# Fitting a minibinder to an HU family DNA-binding protein

The site on this target, an HU family DNA-binding protein from Ruminococcus, poses a mixed chemical problem. Its helices and strands present aliphatic and aromatic side chains alongside positively charged arginines and lysines. A binder must cover nonpolar surface while accommodating polar groups that give up water reluctantly. The starting design is a 63-residue minibinder with two helices.

Target sequence: MVKKDIITAVSKRTGFTRENSEAAINAAIAAIVDAIKSNEEVRIMELGKLEPVVRAARNRHNPKTGEKIFAPAYKSYRFKMNSVLKDFVRNN

Starting binder sequence: EDFSKLSKEELISVLESSTDQANSAIDKADEEGLPGEERRKIIIKALISAVLTHIAIALVAAS

In silico complex, binder last:
Amino acid sequence: MVKKDIITAVSKRTGFTRENSEAAINAAIAAIVDAIKSNEEVRIMELGKLEPVVRAARNRHNPKTGEKIFAPAYKSYRFKMNSVLKDFVRNN
Amino acid sequence: EDFSKLSKEELISVLESSTDQANSAIDKADEEGLPGEERRKIIIKALISAVLTHIAIALVAAS
Repeated sequence: MVKKDIITAVSKRTGFTRENSEAAINAAIAAIVDAIKSNEEVRIMELGKLEPVVRAARNRHNPKTGEKIFAPAYKSYRFKMNSVLKDFVRNN
Repeated sequence: EDFSKLSKEELISVLESSTDQANSAIDKADEEGLPGEERRKIIIKALISAVLTHIAIALVAAS
């Protein structure tokens, strides 16, 4: 899968074993998950960022039941891609 | 999912679609009025999937 490809590339670039590379990548993913749970912005340099946003309060319908509900303002996220990565792919 | 076999234009398309897919999944979860815990799980899954895809493509392009 995608994670396995990342592990392979990291192992090749660093000379670390695949086992150590996998442990490092798993730890990085866990740190990102923890930051998301804490509603923190996560910046991944040239790739982009995970940006917390606030969605406004509104009246909604539960799509499963049709029940009318009040949805207060709540915290969500956006993934913001950095165009630098597209430029890098295009030029290499 | 072997990104090394894709053309540059295909890789750029995957970056764009991966971004759109993640934000669309988040939008859908937000609109469905799901309990906060279930919504958070969907958001985390969507964001991590997009991040991993973008990292994998960056590594292929750098090779």

All structures and binding effects described here are computed rather than measured. Every replacement is in the binder, and each mutant is built from and compared with the incumbent, the best design up to that point.

## 1. Leu47→Asp

What does Leu47→Asp, in the binder's second helix, do to binding?

Prediction: Computed binding goes down sharply. The binder's Leu47 nestles against target Ile36, Leu50, Tyr77 and Phe79, whereas the mutant cannot be placed on the target with confidence. Aspartate is shorter and charged, so it probably sacrifices hydrophobic packing and pays heavily to shed its water among these side chains. The starting design remains the incumbent.

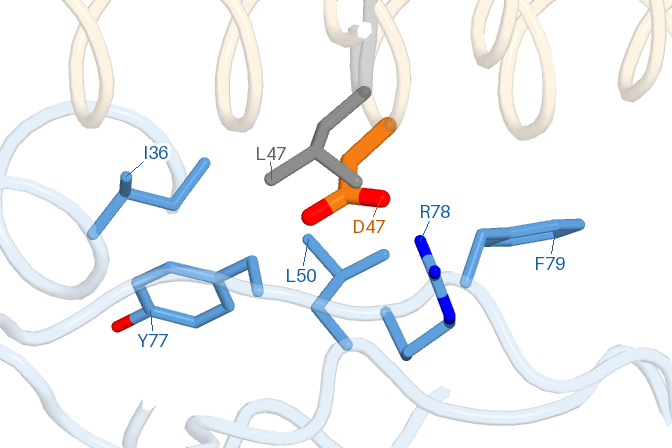
Leu47→Asp, laid onto the incumbent's pose, with the old side chain gray, the new one orange and target Ile36, Leu50, Tyr77, Arg78 and Phe79 blue. Each close-up shows one of several predicted models, with close polar atoms joined by dashes; a bond that most other predictions lack is treated as absent in the text.

## 2. Asn23→Val and Leu47→Met

How does a mutant with Asn23→Val in the first helix and Leu47→Met in the second compare?

Prediction: It is a far poorer predicted binder, and both replacements are dropped. The incumbent's Asn23 lies against target Arg78 and Phe79 and hydrogen-bonds to the Phe79 backbone, which a valine side chain cannot do. Methionine keeps position 47 nonpolar but is more flexible and differently shaped. The mutant has no reliable bound structure, and either change, or both, could be responsible.

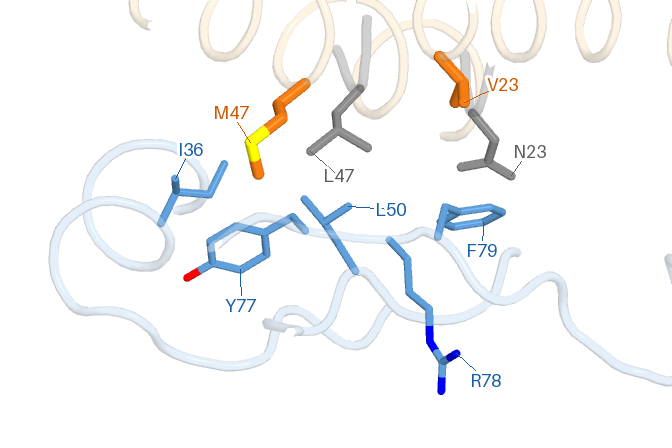
Leu47→Met and Asn23→Val, with target Ile36, Leu50, Tyr77, Arg78 and Phe79.

## 3. Ile55→Thr

What follows from Ile55→Thr in the second helix?

Prediction: The replacement is predicted to boost binding. The binder's isoleucine touches target Ile6 and Leu47, while threonine, also branched but smaller and more polar, keeps only Ile6. Elsewhere, binder Asn23 gains a backbone hydrogen bond with target Arg78, and several other contacts lapse. The smaller side chain may let the helices settle differently, but the contacts offer no clear explanation. This mutant becomes the incumbent.

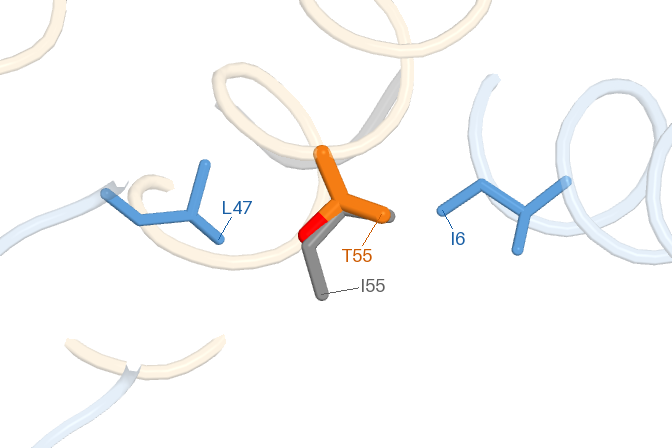
Ile55→Thr, with target Ile6 and Leu47.

## 4. Leu15→Met and Leu52→Ala

What is the effect of pairing Leu15→Met in the first helix with Leu52→Ala in the second?

Prediction: The pair is predicted to diminish binding greatly. Met15 keeps the leucine's contacts with target Leu85 and Lys86 and extends to Met81 and Val89. Ala52, however, gives up target Ile6 and Ile29 and touches Met1 instead. An underfilled hydrophobic patch at position 52 is a plausible cause, although neither replacement is tested alone. The incumbent keeps both leucines.

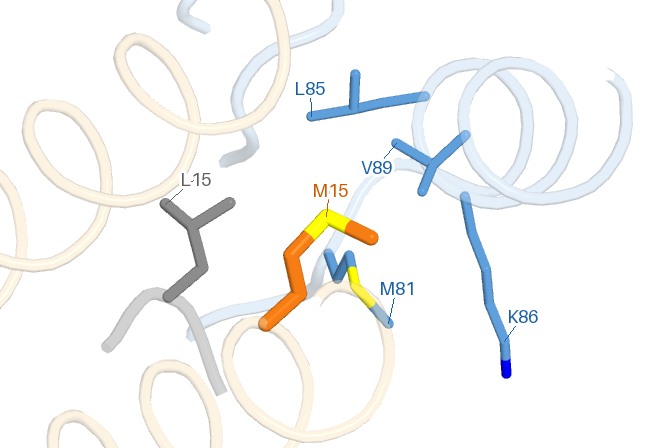
Leu15→Met, with target Met81, Leu85, Lys86 and Val89.

## 5. Asp30→Ala and Leu47→Lys

How does the binder fare with Asp30→Ala in the first helix and Leu47→Lys in the second?

Prediction: It is predicted to bind much more weakly, and no trustworthy bound arrangement emerges. The incumbent's Asp30 forms a salt bridge with target Arg55, hydrogen-bonds to Ser76 and rests on Tyr74. Alanine has no polar side chain to offer, and lysine brings a charge to the hydrophobic patch that binder Leu47 fills. Both changes could contribute, and neither is kept.

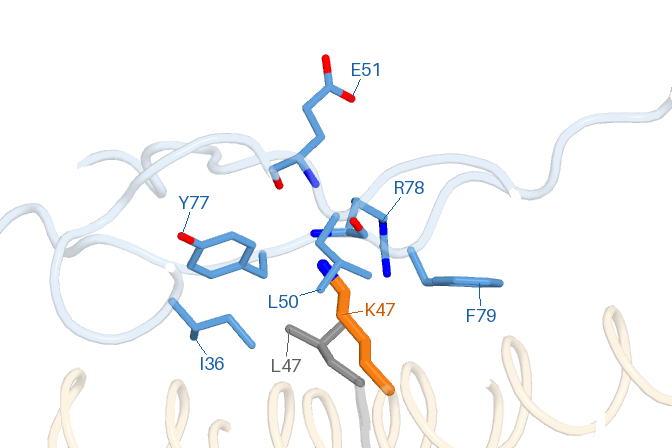
Leu47→Lys, laid onto the incumbent's pose, with target Ile36, Leu50, Glu51, Tyr77, Arg78 and Phe79.

## 6. Glu1→Pro and Ile12→Val

What happens with Glu1→Pro at the binder's N-terminus and Ile12→Val in its first helix?

Prediction: Computed binding goes up. Position 1 only grazes the target before and after. Valine, one carbon smaller than isoleucine, retains the packing against target Lys86, Val89 and Arg90. Binder Glu9 gains a salt bridge with target Arg90, and binder Asn23 a hydrogen bond to Arg78, while binder Lys8 loses its bond to the Arg90 backbone. A slightly closer fit is possible, but the credit cannot be divided. Both replacements enter the incumbent.

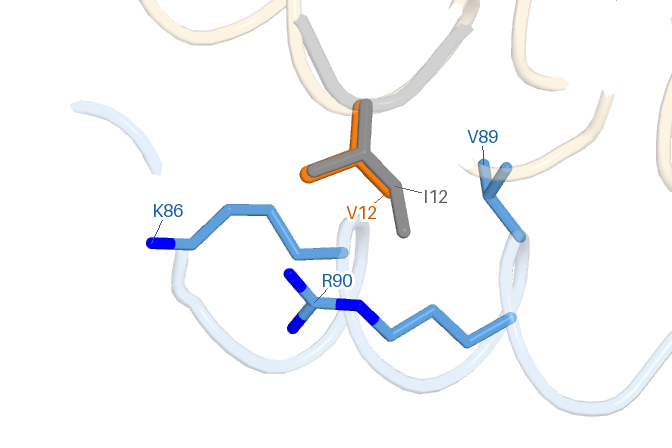
Ile12→Val, with target Lys86, Val89 and Arg90.

## 7. Asp30→Val

How does Asp30→Val, in the first helix, affect binding?

Prediction: It is predicted to be harmful. Valine still rests on target Tyr74 but loses the salt bridge with Arg55 and the hydrogen bond to Ser76. Binder Asn23 and Arg39 also lose hydrogen bonds to the target. This spot seems to favor a polar side chain over packing alone, though valine's modest helix-forming tendency could also matter. Asp30 stays.

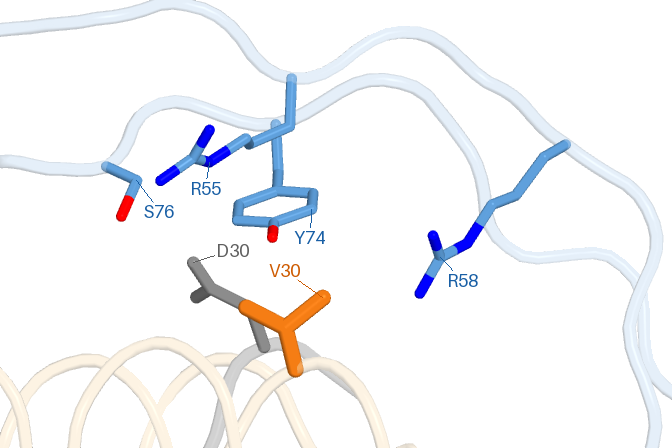
Asp30→Val, with target Arg55, Arg58, Tyr74 and Ser76.

## 8. Leu11→Arg and Ala25→Val

What comes of Leu11→Arg and Ala25→Val, both in the first helix?

Prediction: The mutant is a poorer predicted binder. Arginine, with its long hydrocarbon stem, keeps the leucine's contact with target Val89, and position 25 has no lasting target contact in either form. Binder Leu15 and Ile57 pick up Val89, while Leu15 leaves target Lys86. These shifts do not explain the decline; Val25 might disturb the binder's own helix. The incumbent is unchanged.

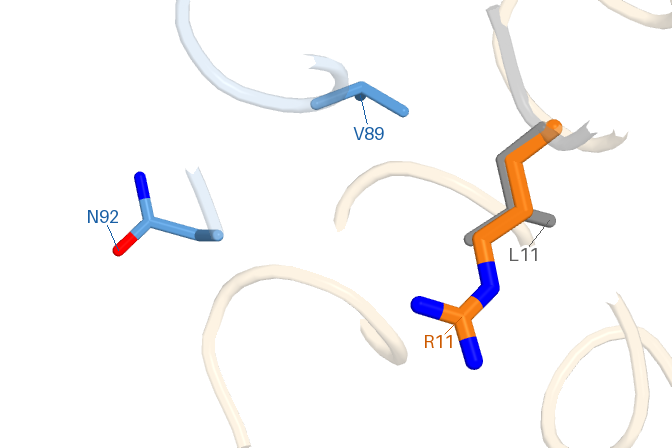
Leu11→Arg, with target Val89 and Asn92.

## 9. Gly36→Ala, Lys45→Arg and His54→Asn

What do Gly36→Ala, Lys45→Arg and His54→Asn, all in the second helix, do together?

Prediction: They are predicted to be harmless, with no clear gain. Binder positions 36 and 45 make no persistent contact with the target. His54 lies against target Phe79, Met81 and Leu85, whereas the smaller asparagine only brushes these and target Leu47. The histidine's packing therefore appears dispensable, unless the other changes compensate. None of the three is carried forward.

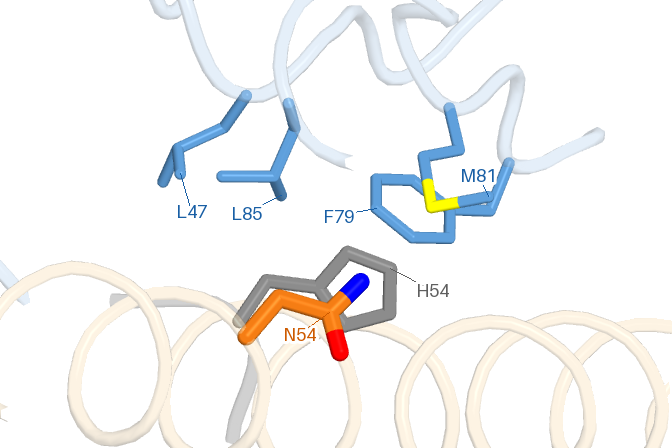
His54→Asn, with target Leu47, Phe79, Met81 and Leu85.

## 10. Leu11→Arg, Val14→Ala and His54→Asn

How does the combination of Leu11→Arg and Val14→Ala in the first helix with His54→Asn in the second perform?

Prediction: It is predicted to bind more tightly and becomes the incumbent. Arg11 keeps the contact with target Val89, which binder Leu15 and Ile57 now also touch. Asn54 again only skims the patch that histidine covers, and position 14 stays clear of the interface.

Leu11→Arg and His54→Asn each appear earlier in mutants that bring no gain, so their companions seem to matter. Alanine favors helices and may help at position 14, but no mutant isolates that effect.

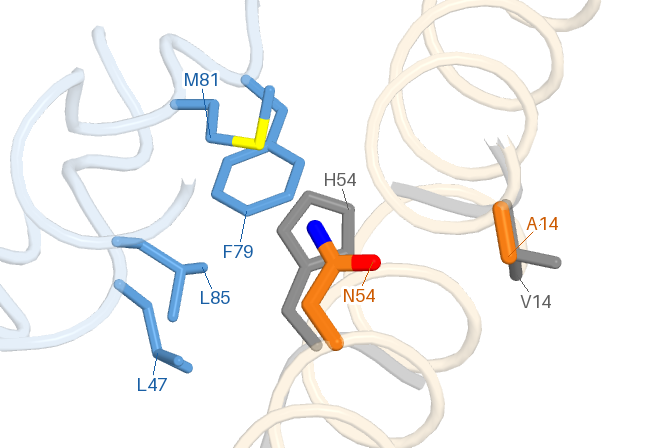
His54→Asn and Val14→Ala, with target Leu47, Phe79, Met81 and Leu85.

## 11. Val12→Ile and Asn54→His

What results from Val12→Ile and Asn54→His, which restore a starting residue in each helix?

Prediction: Computed binding goes down. Ile12 touches target Val89 and Arg90, as valine does, and His54 regains its packing on Phe79, Met81 and Leu85. However, binder Lys8 and Glu9 lose their contacts with target Arg90, and binder Ile57 leaves Val89. The bulkier residues may nudge the binder away from the target's last helix, though their separate effects are unknown. Val12 and Asn54 remain.

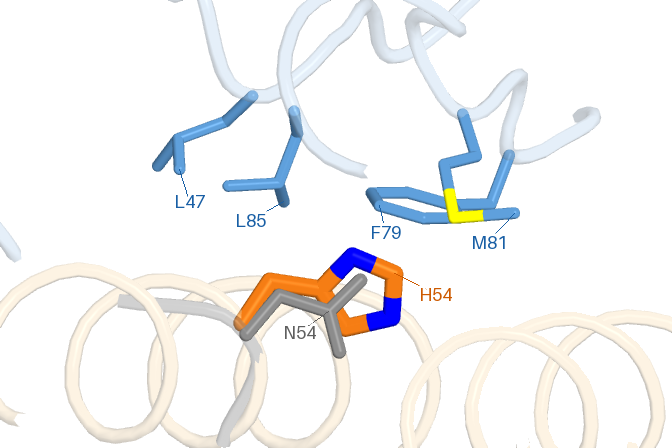
Asn54→His, with target Leu47, Phe79, Met81 and Leu85.

## 12. Gly33→Glu

What does Gly33→Glu do in the loop between the binder's helices?

Prediction: Computed binding stays about level. Glycine lies just within reach of target Arg60, and glutamate makes only glancing contact with Arg60 and Ile69, forming no salt bridge. Binder Leu59 loses a backbone hydrogen bond with target Arg13. Merely putting an acid near a basic residue seems to achieve little at this edge, and Gly33 stays.

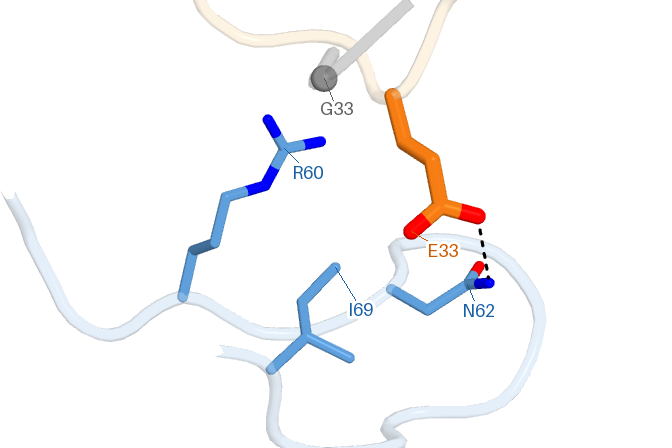
Gly33→Glu, with target Arg60, Asn62 and Ile69.

## 13. Leu15→Pro and Asp30→Glu

How does binding respond to Leu15→Pro and Asp30→Glu, both in the first helix?

Prediction: The pair is predicted to be severely harmful, leaving the binder without a dependable position on the target. The incumbent's Leu15 packs against target Met81, Leu85, Lys86 and Val89. Proline lacks a backbone NH and tends to break helices, making it the likelier culprit. Glutamate keeps the charge at position 30, but its extra length could upset the contacts with target Arg55 and Ser76. Both are discarded.

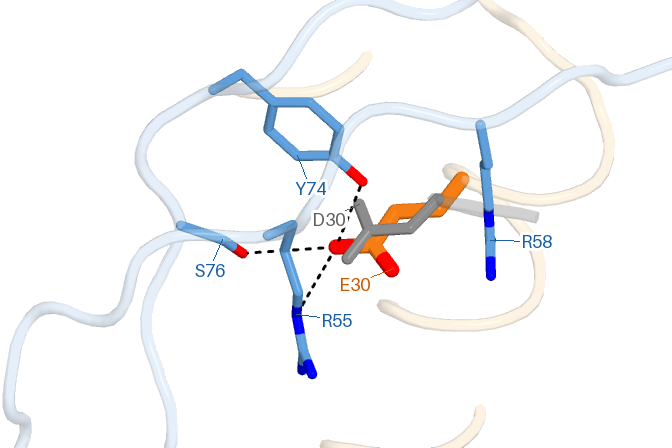
Asp30→Glu, with target Arg55, Arg58, Tyr74 and Ser76.

## 14. Glu9→Asp and Asp30→Asn

What is the outcome of Glu9→Asp and Asp30→Asn in the first helix?

Prediction: Computed binding is essentially unchanged, and the incumbent stands. The shorter Asp9 loses the salt bridge with target Arg90. Neutral Asn30 loses the one with Arg55, along with backbone hydrogen bonds to Arg58 and Arg60, but still rests on Tyr74 and hydrogen-bonds to Ser76. Set beside the Val30 mutant, this suggests that a compact hydrogen-bonding side chain matters more here than negative charge.

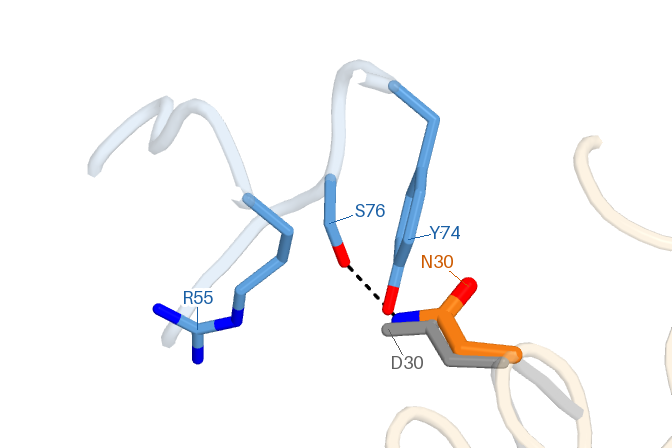
Asp30→Asn, with target Arg55, Tyr74 and Ser76.

## 15. Glu31→Arg and Leu47→Pro

How does a mutant carrying Glu31→Arg in the first helix and Leu47→Pro in the second compare?

Prediction: Computed binding goes down steeply. Arg31 loses the backbone hydrogen bond with target Arg60 and brings a like charge near it. Pro47 retains only target Leu50, giving up Ile36, Tyr77 and Phe79, while binder Ile48 slips off target Ile32. Lost packing and a distorted helix probably account for much of the drop, though Arg31 may add to it. Neither is kept.

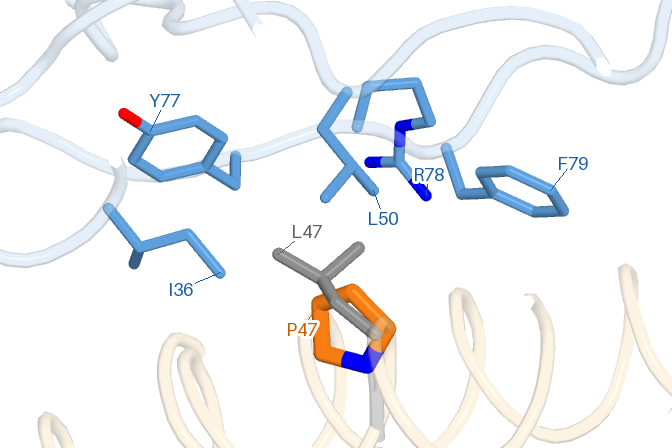
Leu47→Pro, with target Ile36, Leu50, Tyr77, Arg78 and Phe79.

## 16. Arg39→His and Asn54→Leu

What do Arg39→His and Asn54→Leu, both in the second helix, do to binding?

Prediction: They are predicted to be helpful, and the mutant becomes the incumbent. His39 gives up arginine's packing on target Tyr74 and its hydrogen bond to the Lys75 backbone, keeping only faint contact. Leu54 packs against target Leu47, Phe79, Met81 and Leu85, which asparagine merely skims. Binder Ala56 also gains target Ile6. Leucine plausibly suits this oily patch better than polar asparagine or histidine, but the gain belongs to the pair.

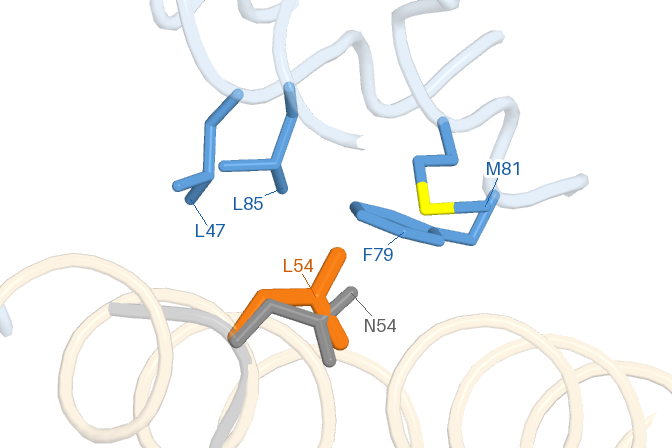
Asn54→Leu, with target Leu47, Phe79, Met81 and Leu85.

## 17. Asp27→Arg and Ala58→Glu

What follows from Asp27→Arg in the first helix and Ala58→Glu in the second?

Prediction: The pair is predicted to be harmless but no improvement. Arg27 forfeits the salt bridges with target Arg55 and Arg78 and lies against Arg55 despite their like charges. Glu58 packs on target Leu85 and Phe88, which alanine only grazes. The new packing may offset the lost charge pairs, or those pairs may contribute little. The incumbent is retained.

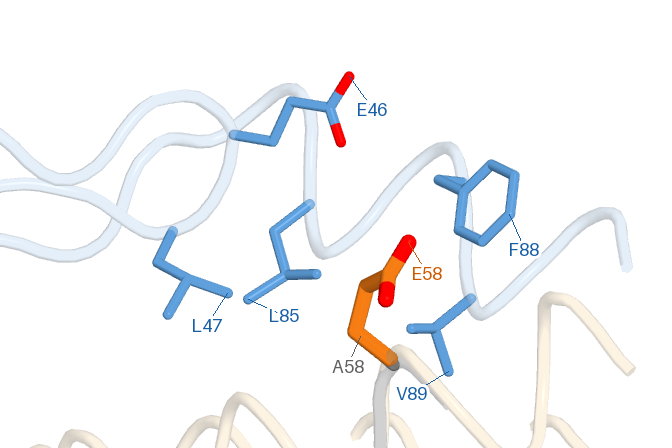
Ala58→Glu, with target Glu46, Leu47, Leu85, Phe88 and Val89.

## The resulting design

The best design overall is mutant 16, a far better predicted binder than the start, with a confidently modelled interface. It carries Glu1→Pro, Leu11→Arg, Ile12→Val, Val14→Ala, Arg39→His, His54→Leu and Ile55→Thr.

Final binder sequence: PDFSKLSKEERVSALESSTDQANSAIDKADEEGLPGEEHRKIIIKALISAVLTLTAIALVAAS

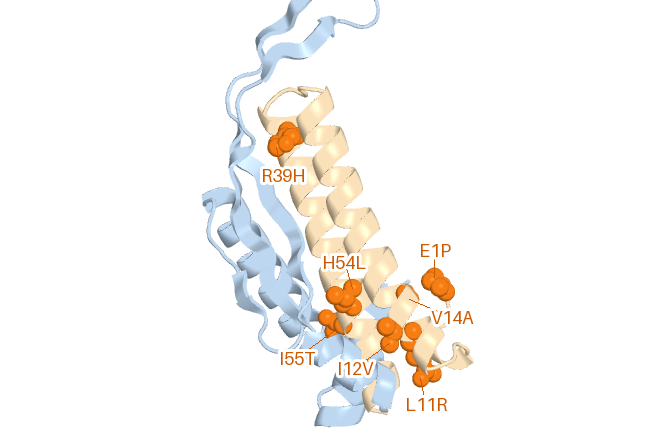
The whole final complex, with the target pale blue, the binder pale orange and the side chains that differ from the start as orange spheres.

## What this target wants from a binder

The predictions favor a well-filled hydrophobic center. Binder Leu47 sits against target Ile36, Leu50, Tyr77 and Phe79, and every mutant that replaces it fares far worse, although only aspartate is tested alone. Binder Ile44, Ile48 and Leu52 extend this nonpolar face, while Leu15 and Leu54 cover target Met81 and Leu85. More bulk is not always favored: threonine beats isoleucine at binder position 55, and valine is the preferred companion in the combinations tried at position 12.

Along the target's strands, the predictions favor compact polar side chains: Asp or Asn at binder position 30 for target Ser76, and probably Asn23 for the backbone of target Phe79. The salt bridges from binder positions 9, 27 and 30 appear less critical, at least in the combinations tested.

The changes the predictions disfavor are a charge at binder position 47, a nonpolar side chain at position 30 and, on the evidence of paired replacements, alanine at position 52 or proline within either helix.